Design review of a minibinder against a Clostridiales metallopeptidase family protein

The binder covers an exposed β-strand edge on a metallopeptidase family protein from a Clostridiales bacterium, together with the helices and loops that flank it. This surface offers backbone groups for hydrogen bonding, with nonpolar side chains on either side.

Target sequence: MLSIDRFTALLGEAASEIPKEIFEGLNLGIGVVEHSKTNHATASGSPAYILGEYRVSHGMGRGILLYYGSFMRVYPDLEDDARAFELIKDVLKHELTHHLEHQAGSRDLEMADAKRLLDM

Starting binder sequence: MSKDEELEEIIKGDYSYEEKVEKAMEVLGISREDAEAIVDVLLQLLLTPEEAAKYPVLTAKGRLVIGRVTSKGFGFTLYKL

Backbone model:
């Protein structure tokens, strides 16, 4: 089972592969949360685990949370570093798309360019 | 007292933002810019949104912090952008 320390190390490696300008304005950084998080899926269906979340905190700024507990629930046998890296990077890129969309609310032209950079 | 315990007291204590940053600089032996980035992520991780909302919006330009908190303590990695 992937440890939270190893998960966090792989997240750091994934972040290093993303162009640095994508992270501008993300002043609350990236937090790794040990517990899982679920959405409000129906009680009759399986809850959907939330792997990552882009947060806008009025007064403090913008940050990303990744839910380590959710990864372990969705991928309980994840031990391969290369696969874990790809999964973490994909979730991080998804949340960064939200960050770019929020920034682009005042600069529409730059959003298209930034999304192209994120998908490279 | 361990650095983790000192930082937790700093973040959860009744200190202004500037006081938290200065205390973190002292505990960790780091620059103000690095301490601001670490304090910001720890506020996100350790406080409820309501508790955190009283702090000013700060941009730790040129920094990215990845942080975690568990029952055993917390860790963080700082990257200069």
């Amino acid at each position: 089972m992937l440890s939270i320390d190893r998960f966090t190390a792989l997240l750091g490696e994934a972040a290093s592969e993303i162009p640095k300008e994508i992270f501008e304005g993300l002043n609350l950084g990236i937090g790794v949360v040990e517990h899982s998080k679920t959405n409000h899926a129906t009680a009759s269906g399986s809850p959907a685990y939330i792997l990552g979340e882009y947060r806008v905190s009025h007064g403090m700024g913008r940050g990303i949370l990744l839910y380590y507990g959710s990864f372990m629930r969705v991928y309980p046998d994840l031990e391969d570093d290369a696969r874990a890296f790809e999964l973490i990077k994909d979730v991080l890129k998804h949340e960064l798309t939200h960050h770019l969309e929020h920034q682009a609310g005042s600069r529409d032209l730059e959003m298209a360019d930034a999304k192209r950079l994120l998908d490279m | 007292m361990s650095k983790d315990e000192e930082l937790e007291e700093i973040i959860k204590g009744d200190y202004s933002y500037e006081e938290k940053v200065e205390k973190a600089m002292e505990v960790l032996g780091i620059s103000r810019e690095d301490a601001e980035a670490i304090v910001d992520v720890l506020l996100q991780l350790l406080l409820t949104p309501e508790e955190a909302a009283k702090y000013p919006v700060l941009t730790a330009k040129g920094r990215l912090v990845i942080g975690r908190v568990t029952s055993k303590g917390f860790g963080f990695t700082l990257y200069k952008l």

At the start, the binder's first strand pairs with target Ile30 and Val32, while its third and fourth helices reach the target loops carrying Leu28 and Met60. All structures here are computed, so every effect on binding is a prediction and none is a measurement. Each trial makes one or more swaps in the incumbent, the best design so far.

Trial 1. The predicted effect of A53G on binding is detrimental. Ala53, in the binder's fourth helix, only grazes target His58 and Gly59, and glycine just brushes target Met60. Contacts shift elsewhere, with the third helix giving up some packing against target Leu28, Met60 and Leu65. Glycine may loosen its helix and disturb the neighboring one. The starting design remains the incumbent.

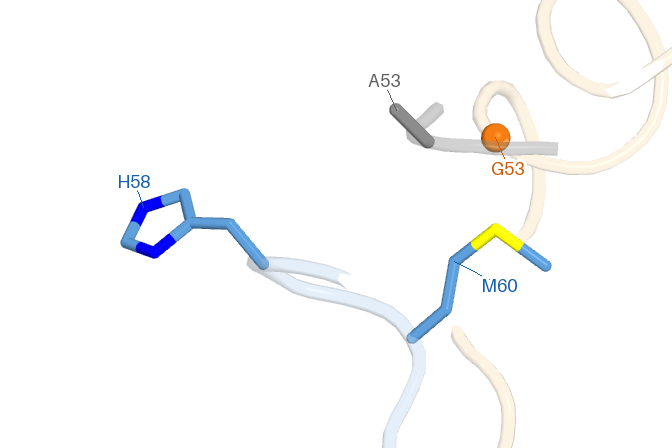
A53G near target His58 and Met60, with the old side chain in gray, the new in orange and target residues in blue. Here and below, any dashes link polar atoms that lie close in one sampled model; only those that persist from model to model count as bonds in the text.

Trial 2. Applied to this binder, I66K is predicted to be highly detrimental to binding. Ile66 projects from the binder's first strand against target Leu11 and Ile30, and with lysine there the model cannot place the binder reliably. The likely cost is burying a charge among nonpolar side chains.

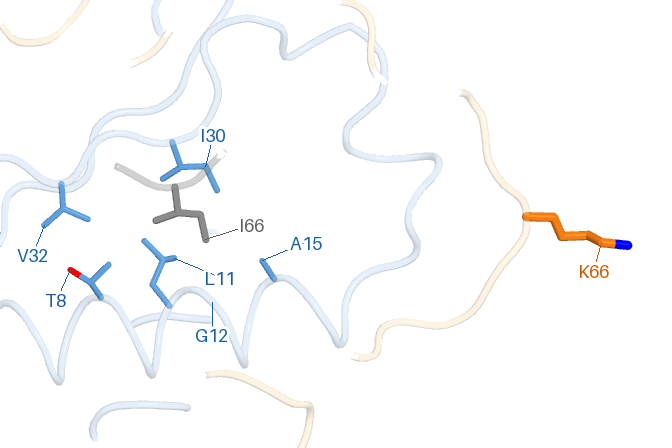
I66K laid onto the incumbent's pose, beside target Leu11, Ile30 and Val32.

Trial 3. Against the incumbent, L64N likely loses heavily on predicted binding. Leu64, on the same binder strand, rests against target Phe23, Gly29 and Ile30. The asparagine variant has no dependable bound arrangement. Asparagine is close to leucine in shape, which suggests that its polar amide is what suits this patch poorly.

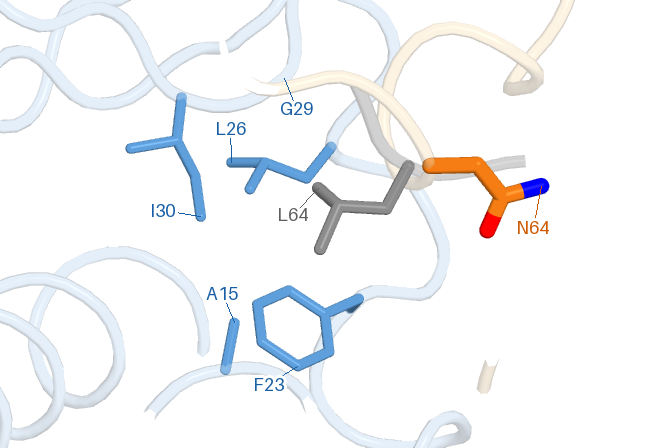
L64N among target Phe23, Leu26, Gly29 and Ile30.

Trial 4. Should D40N/G67V be made, recognition of the target is expected to continue about unaltered. In the binder's third helix, Asn40 keeps the aspartate's contact with target Leu28 and adds a hydrogen bond to the backbone of target Asn27. Binder Val67 preserves the glycine's backbone bonds to target Ile30 and Val32. Both swaps could be neutral, or one could offset the other. The pair is not carried forward.

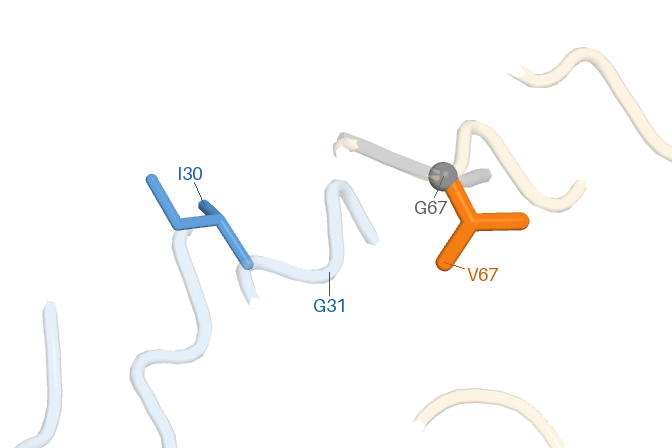
G67V beside target Ile30 and Gly31.

Trial 5. The model suggests that L43V leaves affinity about where it was. Leu43, in the binder's third helix, leans on target Met60, whereas the shorter valine makes no lasting contact. Binder Gln44 loses its hydrogen bond to target Leu28, while binder Val57 and Arg68 gain packing that may compensate. Leucine stays, although its contact appears dispensable.

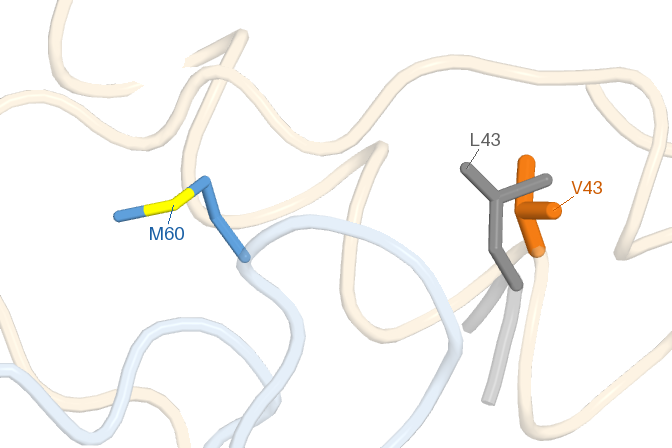
L43V next to target Met60.

Trial 6. The computed effect of L43K on binding is severely detrimental. With lysine replacing the leucine beside target Met60, no trustworthy complex emerges. Since valine gives up that contact without evident cost, the charge is the more probable problem, either at the interface or within the binder's own fold.

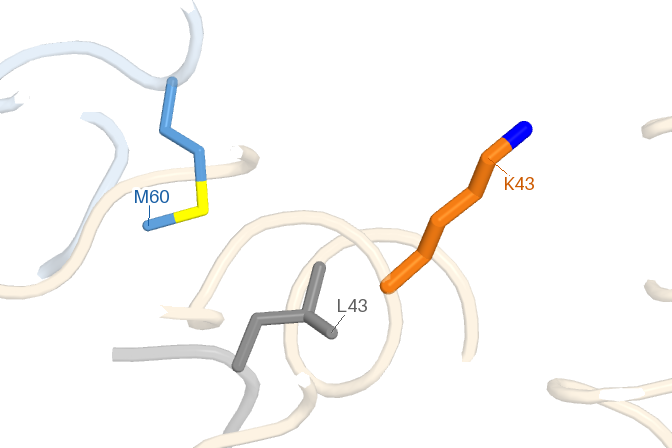
L43K superimposed on the incumbent's pose, next to target Met60.

Trial 7. In this binder, L81A is predicted to be very harmful to binding. Leu81, the binder's last residue, lies against target Lys20 and Phe23, and trimming it to alanine leaves the docking uncertain. A methyl group is probably too small to cover this patch. Even a terminal residue can be an important part of an interface.

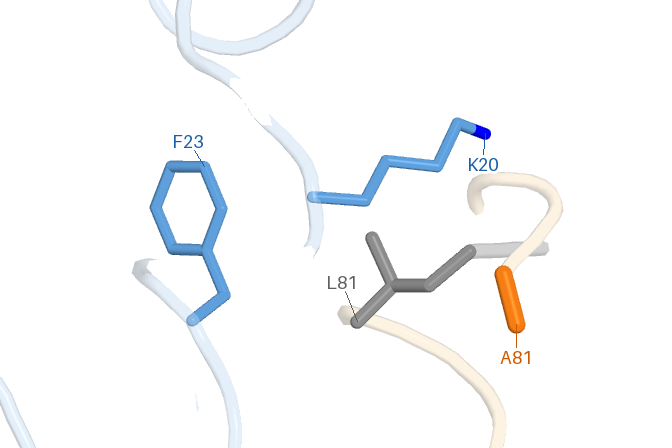
L81A beside target Lys20 and Phe23.

Trial 8. Set against the incumbent, L64A is expected to lose on binding by a wide margin. Alanine removes most of the side chain that meets target Phe23, Gly29 and Ile30, and the model finds no convincing fit. Together with the asparagine result, this suggests that binder position 64 needs bulk as well as nonpolar character.

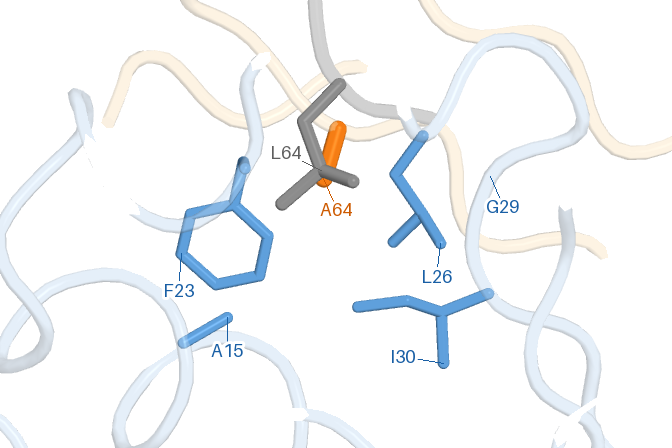
L64A with target Ala15, Phe23, Gly29 and Ile30.

Trial 9. Should V69S be made, predicted recognition of the target stays much the same. Val69, in the binder's first strand, has only glancing contact with target Val32 and Glu34. Serine forms backbone-to-backbone hydrogen bonds with both, while binder Asp40 slips off target Leu28. The longer strand pairing brings no evident net gain, and the starting design stays.

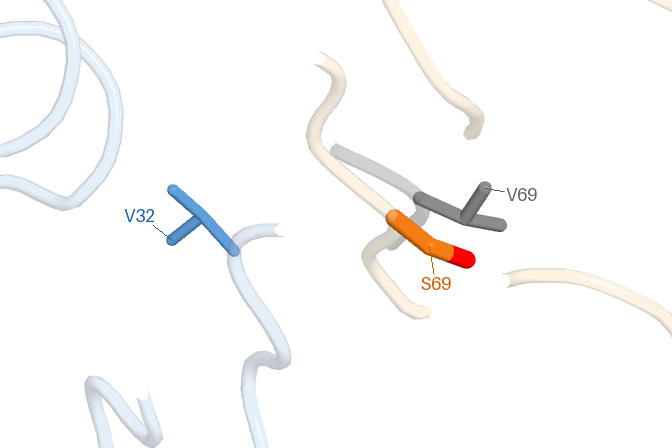
V69S alongside target Val32.

Trial 10. The model suggests that V41F leaves affinity higher than before. Val41, in the binder's third helix, touches target Leu28, whereas phenylalanine reaches Gly31 on the target strand. Binder Arg68 also gains contact with target Thr8, and binder Asp40 loses its packing with target Leu28. Glycine leaves its backbone exposed, and a broad ring plausibly covers it well. V41F joins the incumbent.

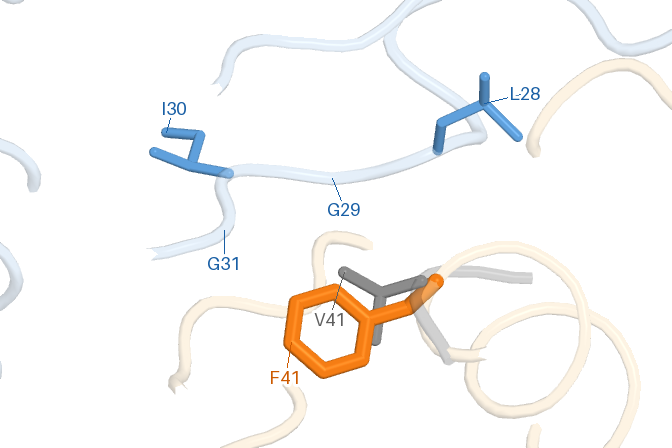
V41F along the target stretch from Leu28 to Gly31.

Trial 11. The predicted effect of D40N on binding is favorable. Binder Asp40 now only skims the target, while asparagine hydrogen-bonds to the backbone of target Asn27 and settles against Leu28. An amide can donate a hydrogen bond where a carboxylate cannot, which may explain the gain. The backbones of binder Leu58 and Lys80 also form bonds with target Met60 and Lys20, respectively. D40N is kept. Its tie in trial 4 could reflect either the accompanying G67V or the absence of binder Phe41.

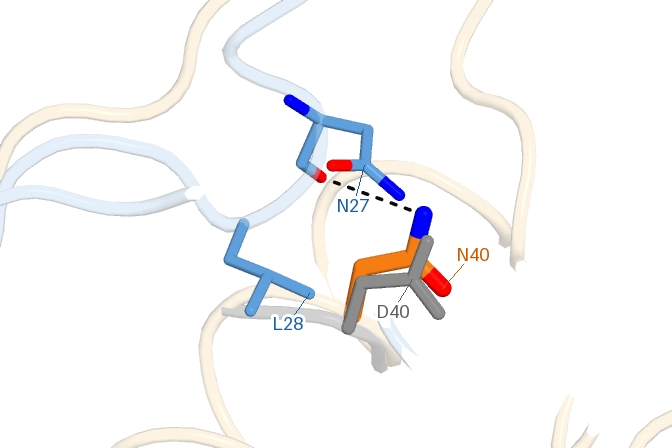
D40N beside target Asn27 and Leu28.

Trial 12. Applied to the incumbent, P49W/F74L is predicted to be beneficial for binding. Pro49, in the binder's fourth helix, scarcely reaches target Arg55, but tryptophan spreads across target Leu28, Arg55 and Ser57. Position 74, in the binder's second strand, has no persistent target contact with either side chain. The large indole ring is the more visible explanation, though neither swap is tested alone. Both are carried forward.

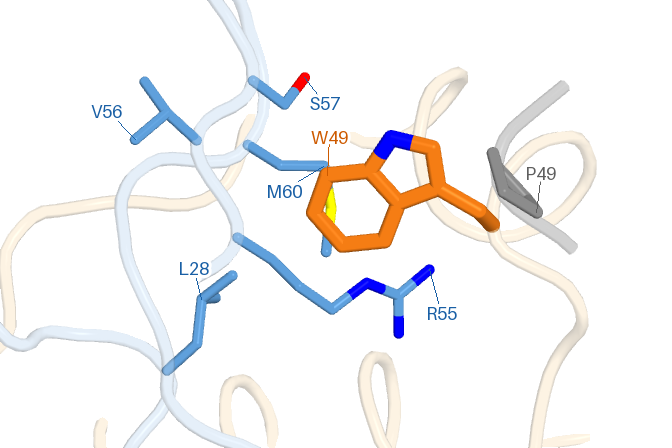
P49W with target Leu28, Arg55, Ser57 and Met60.

Trial 13. Against the incumbent, V65R/I66V likely loses badly on modeled binding. Binder Val65 pairs through its backbone with target Ile30, and binder Ile66 fits against target Leu11 and Ile30. The variant cannot be positioned with any certainty. Arginine may disturb the paired strand, or the smaller valine may leave a gap, and this trial cannot separate the two.

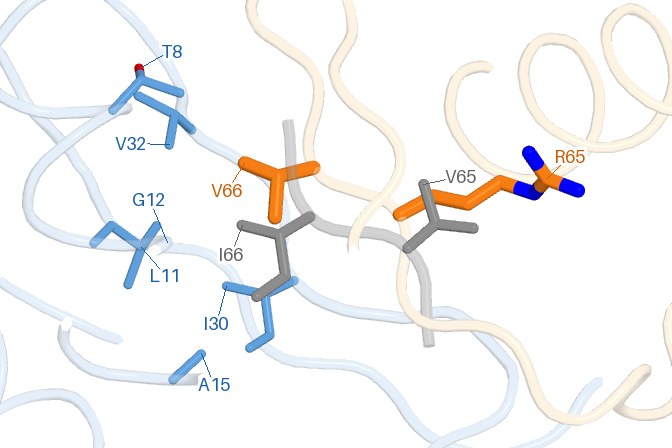
V65R/I66V near target Leu11, Ile30 and Val32.

Trial 14. Should Q44V be made, recognition of the target is predicted to deteriorate sharply. Gln44, in the binder's third helix, hydrogen-bonds to the backbone of target Leu28 and lies against both Leu28 and Leu65. Valine retains only the Leu28 packing, and binder Asn40 loses its hold on the same target loop. A short nonpolar side chain apparently cannot replace the reach and bonding of glutamine in this design.

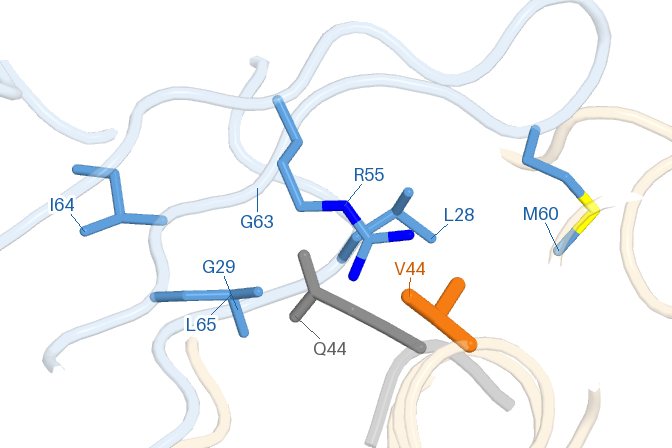
Q44V among target Leu28, Gly29, Met60 and Leu65.

Trial 15. The model suggests that L45F/W49L leaves affinity far lower than before. In the binder's third helix, Phe45 keeps the leucine's contact with target Gly31 and adds target Leu65. Binder Leu49, however, only brushes target Arg55, and binder Asn40 and Phe41 lose contacts too. The missing tryptophan surface, crowding by the new ring, or both could be responsible.

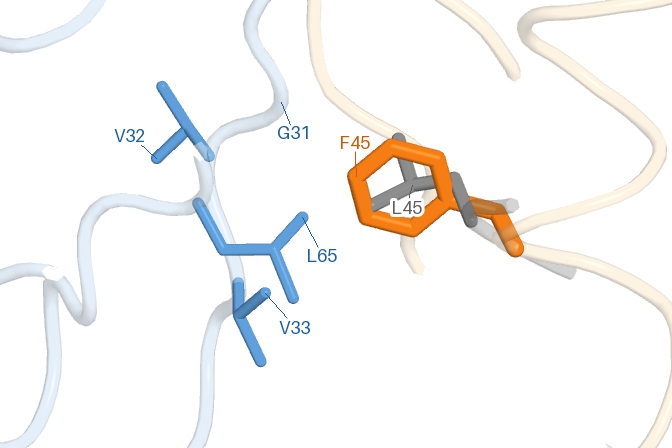
L45F beside target Gly31, Val33 and Leu65.

Trial 16. The computed effect of Q44R on binding is strongly detrimental. Where binder Gln44 fits between target Leu28 and Leu65, arginine yields no reliable complex. It can donate hydrogen bonds, but it is longer and would bring a positive charge near target Arg55. With valine also disfavored, the site seems to prefer a neutral polar side chain of intermediate length.

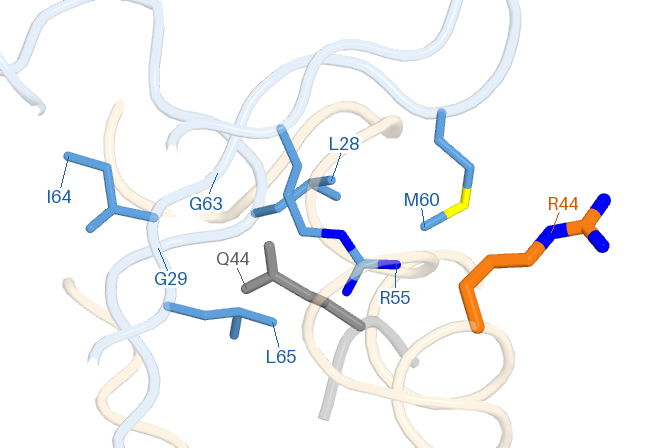
Q44R laid onto the incumbent's pose, among target Leu28, Arg55 and Leu65.

Trial 17. Applied to this binder, N40M is predicted to be detrimental to binding. Methionine lies against target Asn27 and Leu28 but lacks the asparagine's hydrogen bond to the Asn27 backbone. Neither methionine nor aspartate can donate that bond, which supports the inference that it gives asparagine its advantage. Binder Asn40 stays.

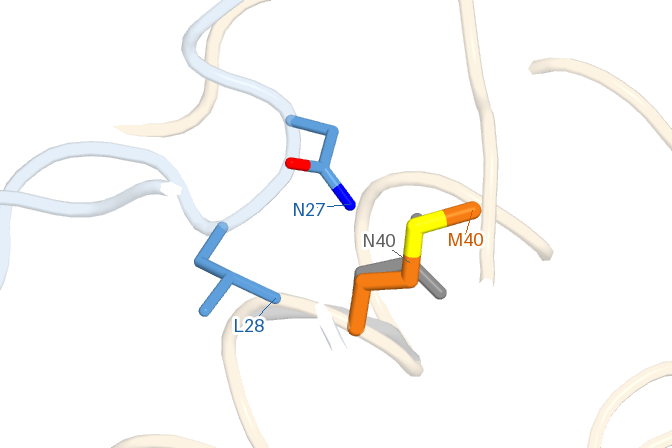
N40M next to target Asn27 and Leu28.

Trial 18. Compared with the incumbent, F41A/L45K is expected to lose heavily on binding. Binder Phe41, which now rests on target Ile30, and binder Leu45, on target Gly31, together cover the target strand. The variant has no well-defined bound position. Removing a ring and adding a charge probably spoils this nonpolar cover, though the share of each swap is unknown.

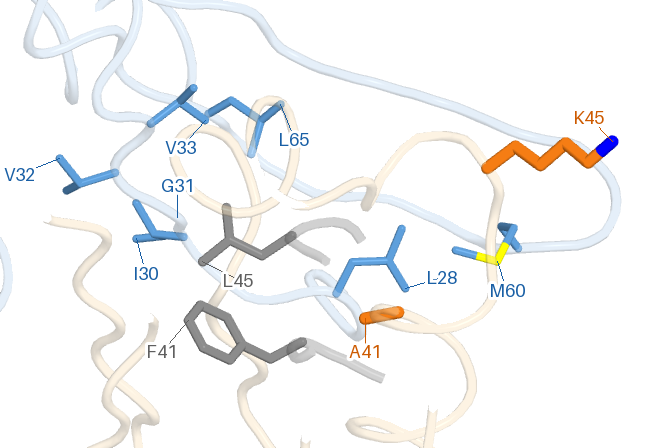
F41A/L45K superimposed on the incumbent's pose, near target Leu28, Ile30, Gly31 and Leu65.

Trial 19. Should G67Y be made, modeled recognition of the target deteriorates greatly. Binder Gly67 makes backbone hydrogen bonds with target Ile30 and Val32, and with tyrosine there the model settles on no credible complex. Valine preserves those bonds in trial 4, so glycine is not strictly required, but an aromatic ring is probably too large for the space. The incumbent stands.

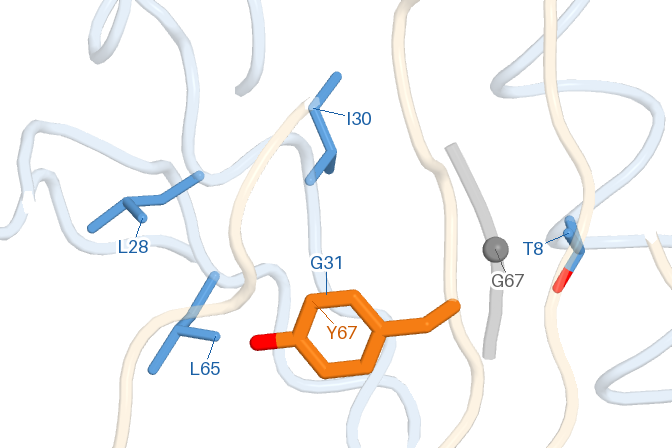
G67Y among target Thr8, Leu28, Ile30, Gly31 and Leu65.

The best design overall comes from trial 12 and carries D40N/V41F/P49W/F74L. It is predicted to bind far better than the starting design, and its interface is modeled with confidence.

Final binder sequence: MSKDEELEEIIKGDYSYEEKVEKAMEVLGISREDAEAIVNFLLQLLLTWEEAAKYPVLTAKGRLVIGRVTSKGLGFTLYKL

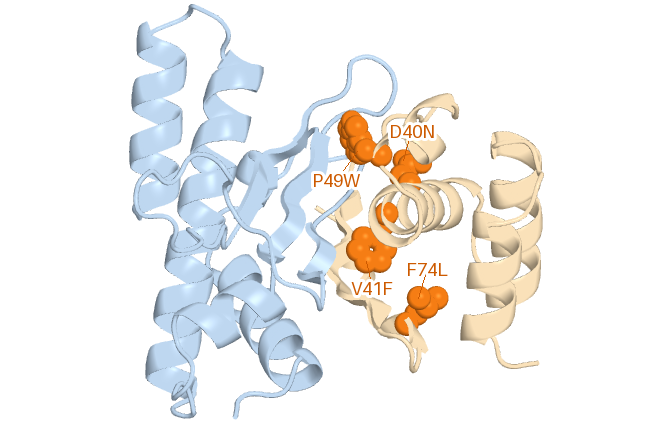
The whole final complex, with the target in pale blue, the binder in pale orange and the side chains that differ from the start as orange spheres.

The predictions favor a binder that pairs a strand with target Ile30 and Val32, here through the backbones of Val65 and Gly67, and surrounds that pairing with sizable nonpolar side chains. Binder Leu64, Ile66 and Leu81 cover the patch formed by target Leu11, Phe23 and Ile30, while binder Phe41 and Leu45 lie over target Ile30 and Gly31. Farther along the strand, binder Arg68 forms a salt bridge with target Asp5, and binder Thr70 meets target Ile4 and Glu34, though no trial tests either.

Along the target loop at Asn27 and Leu28, the predictions favor neutral amides that can hydrogen-bond to the backbone: asparagine at binder position 40 and glutamine at 44. Tryptophan at binder position 49 appears to suit the surface by target Arg55, although its evidence comes only from paired swaps. The binder has some latitude at 43, which accepts valine, and at 69, which accepts serine. The changes to avoid in the binder, on these predictions, are positive charge at 43, 44 or 66, loss of the amide at 40 or 44, a small or polar residue at 64, a trimmed side chain at 81, glycine at helical position 53, and a bulky ring at 67.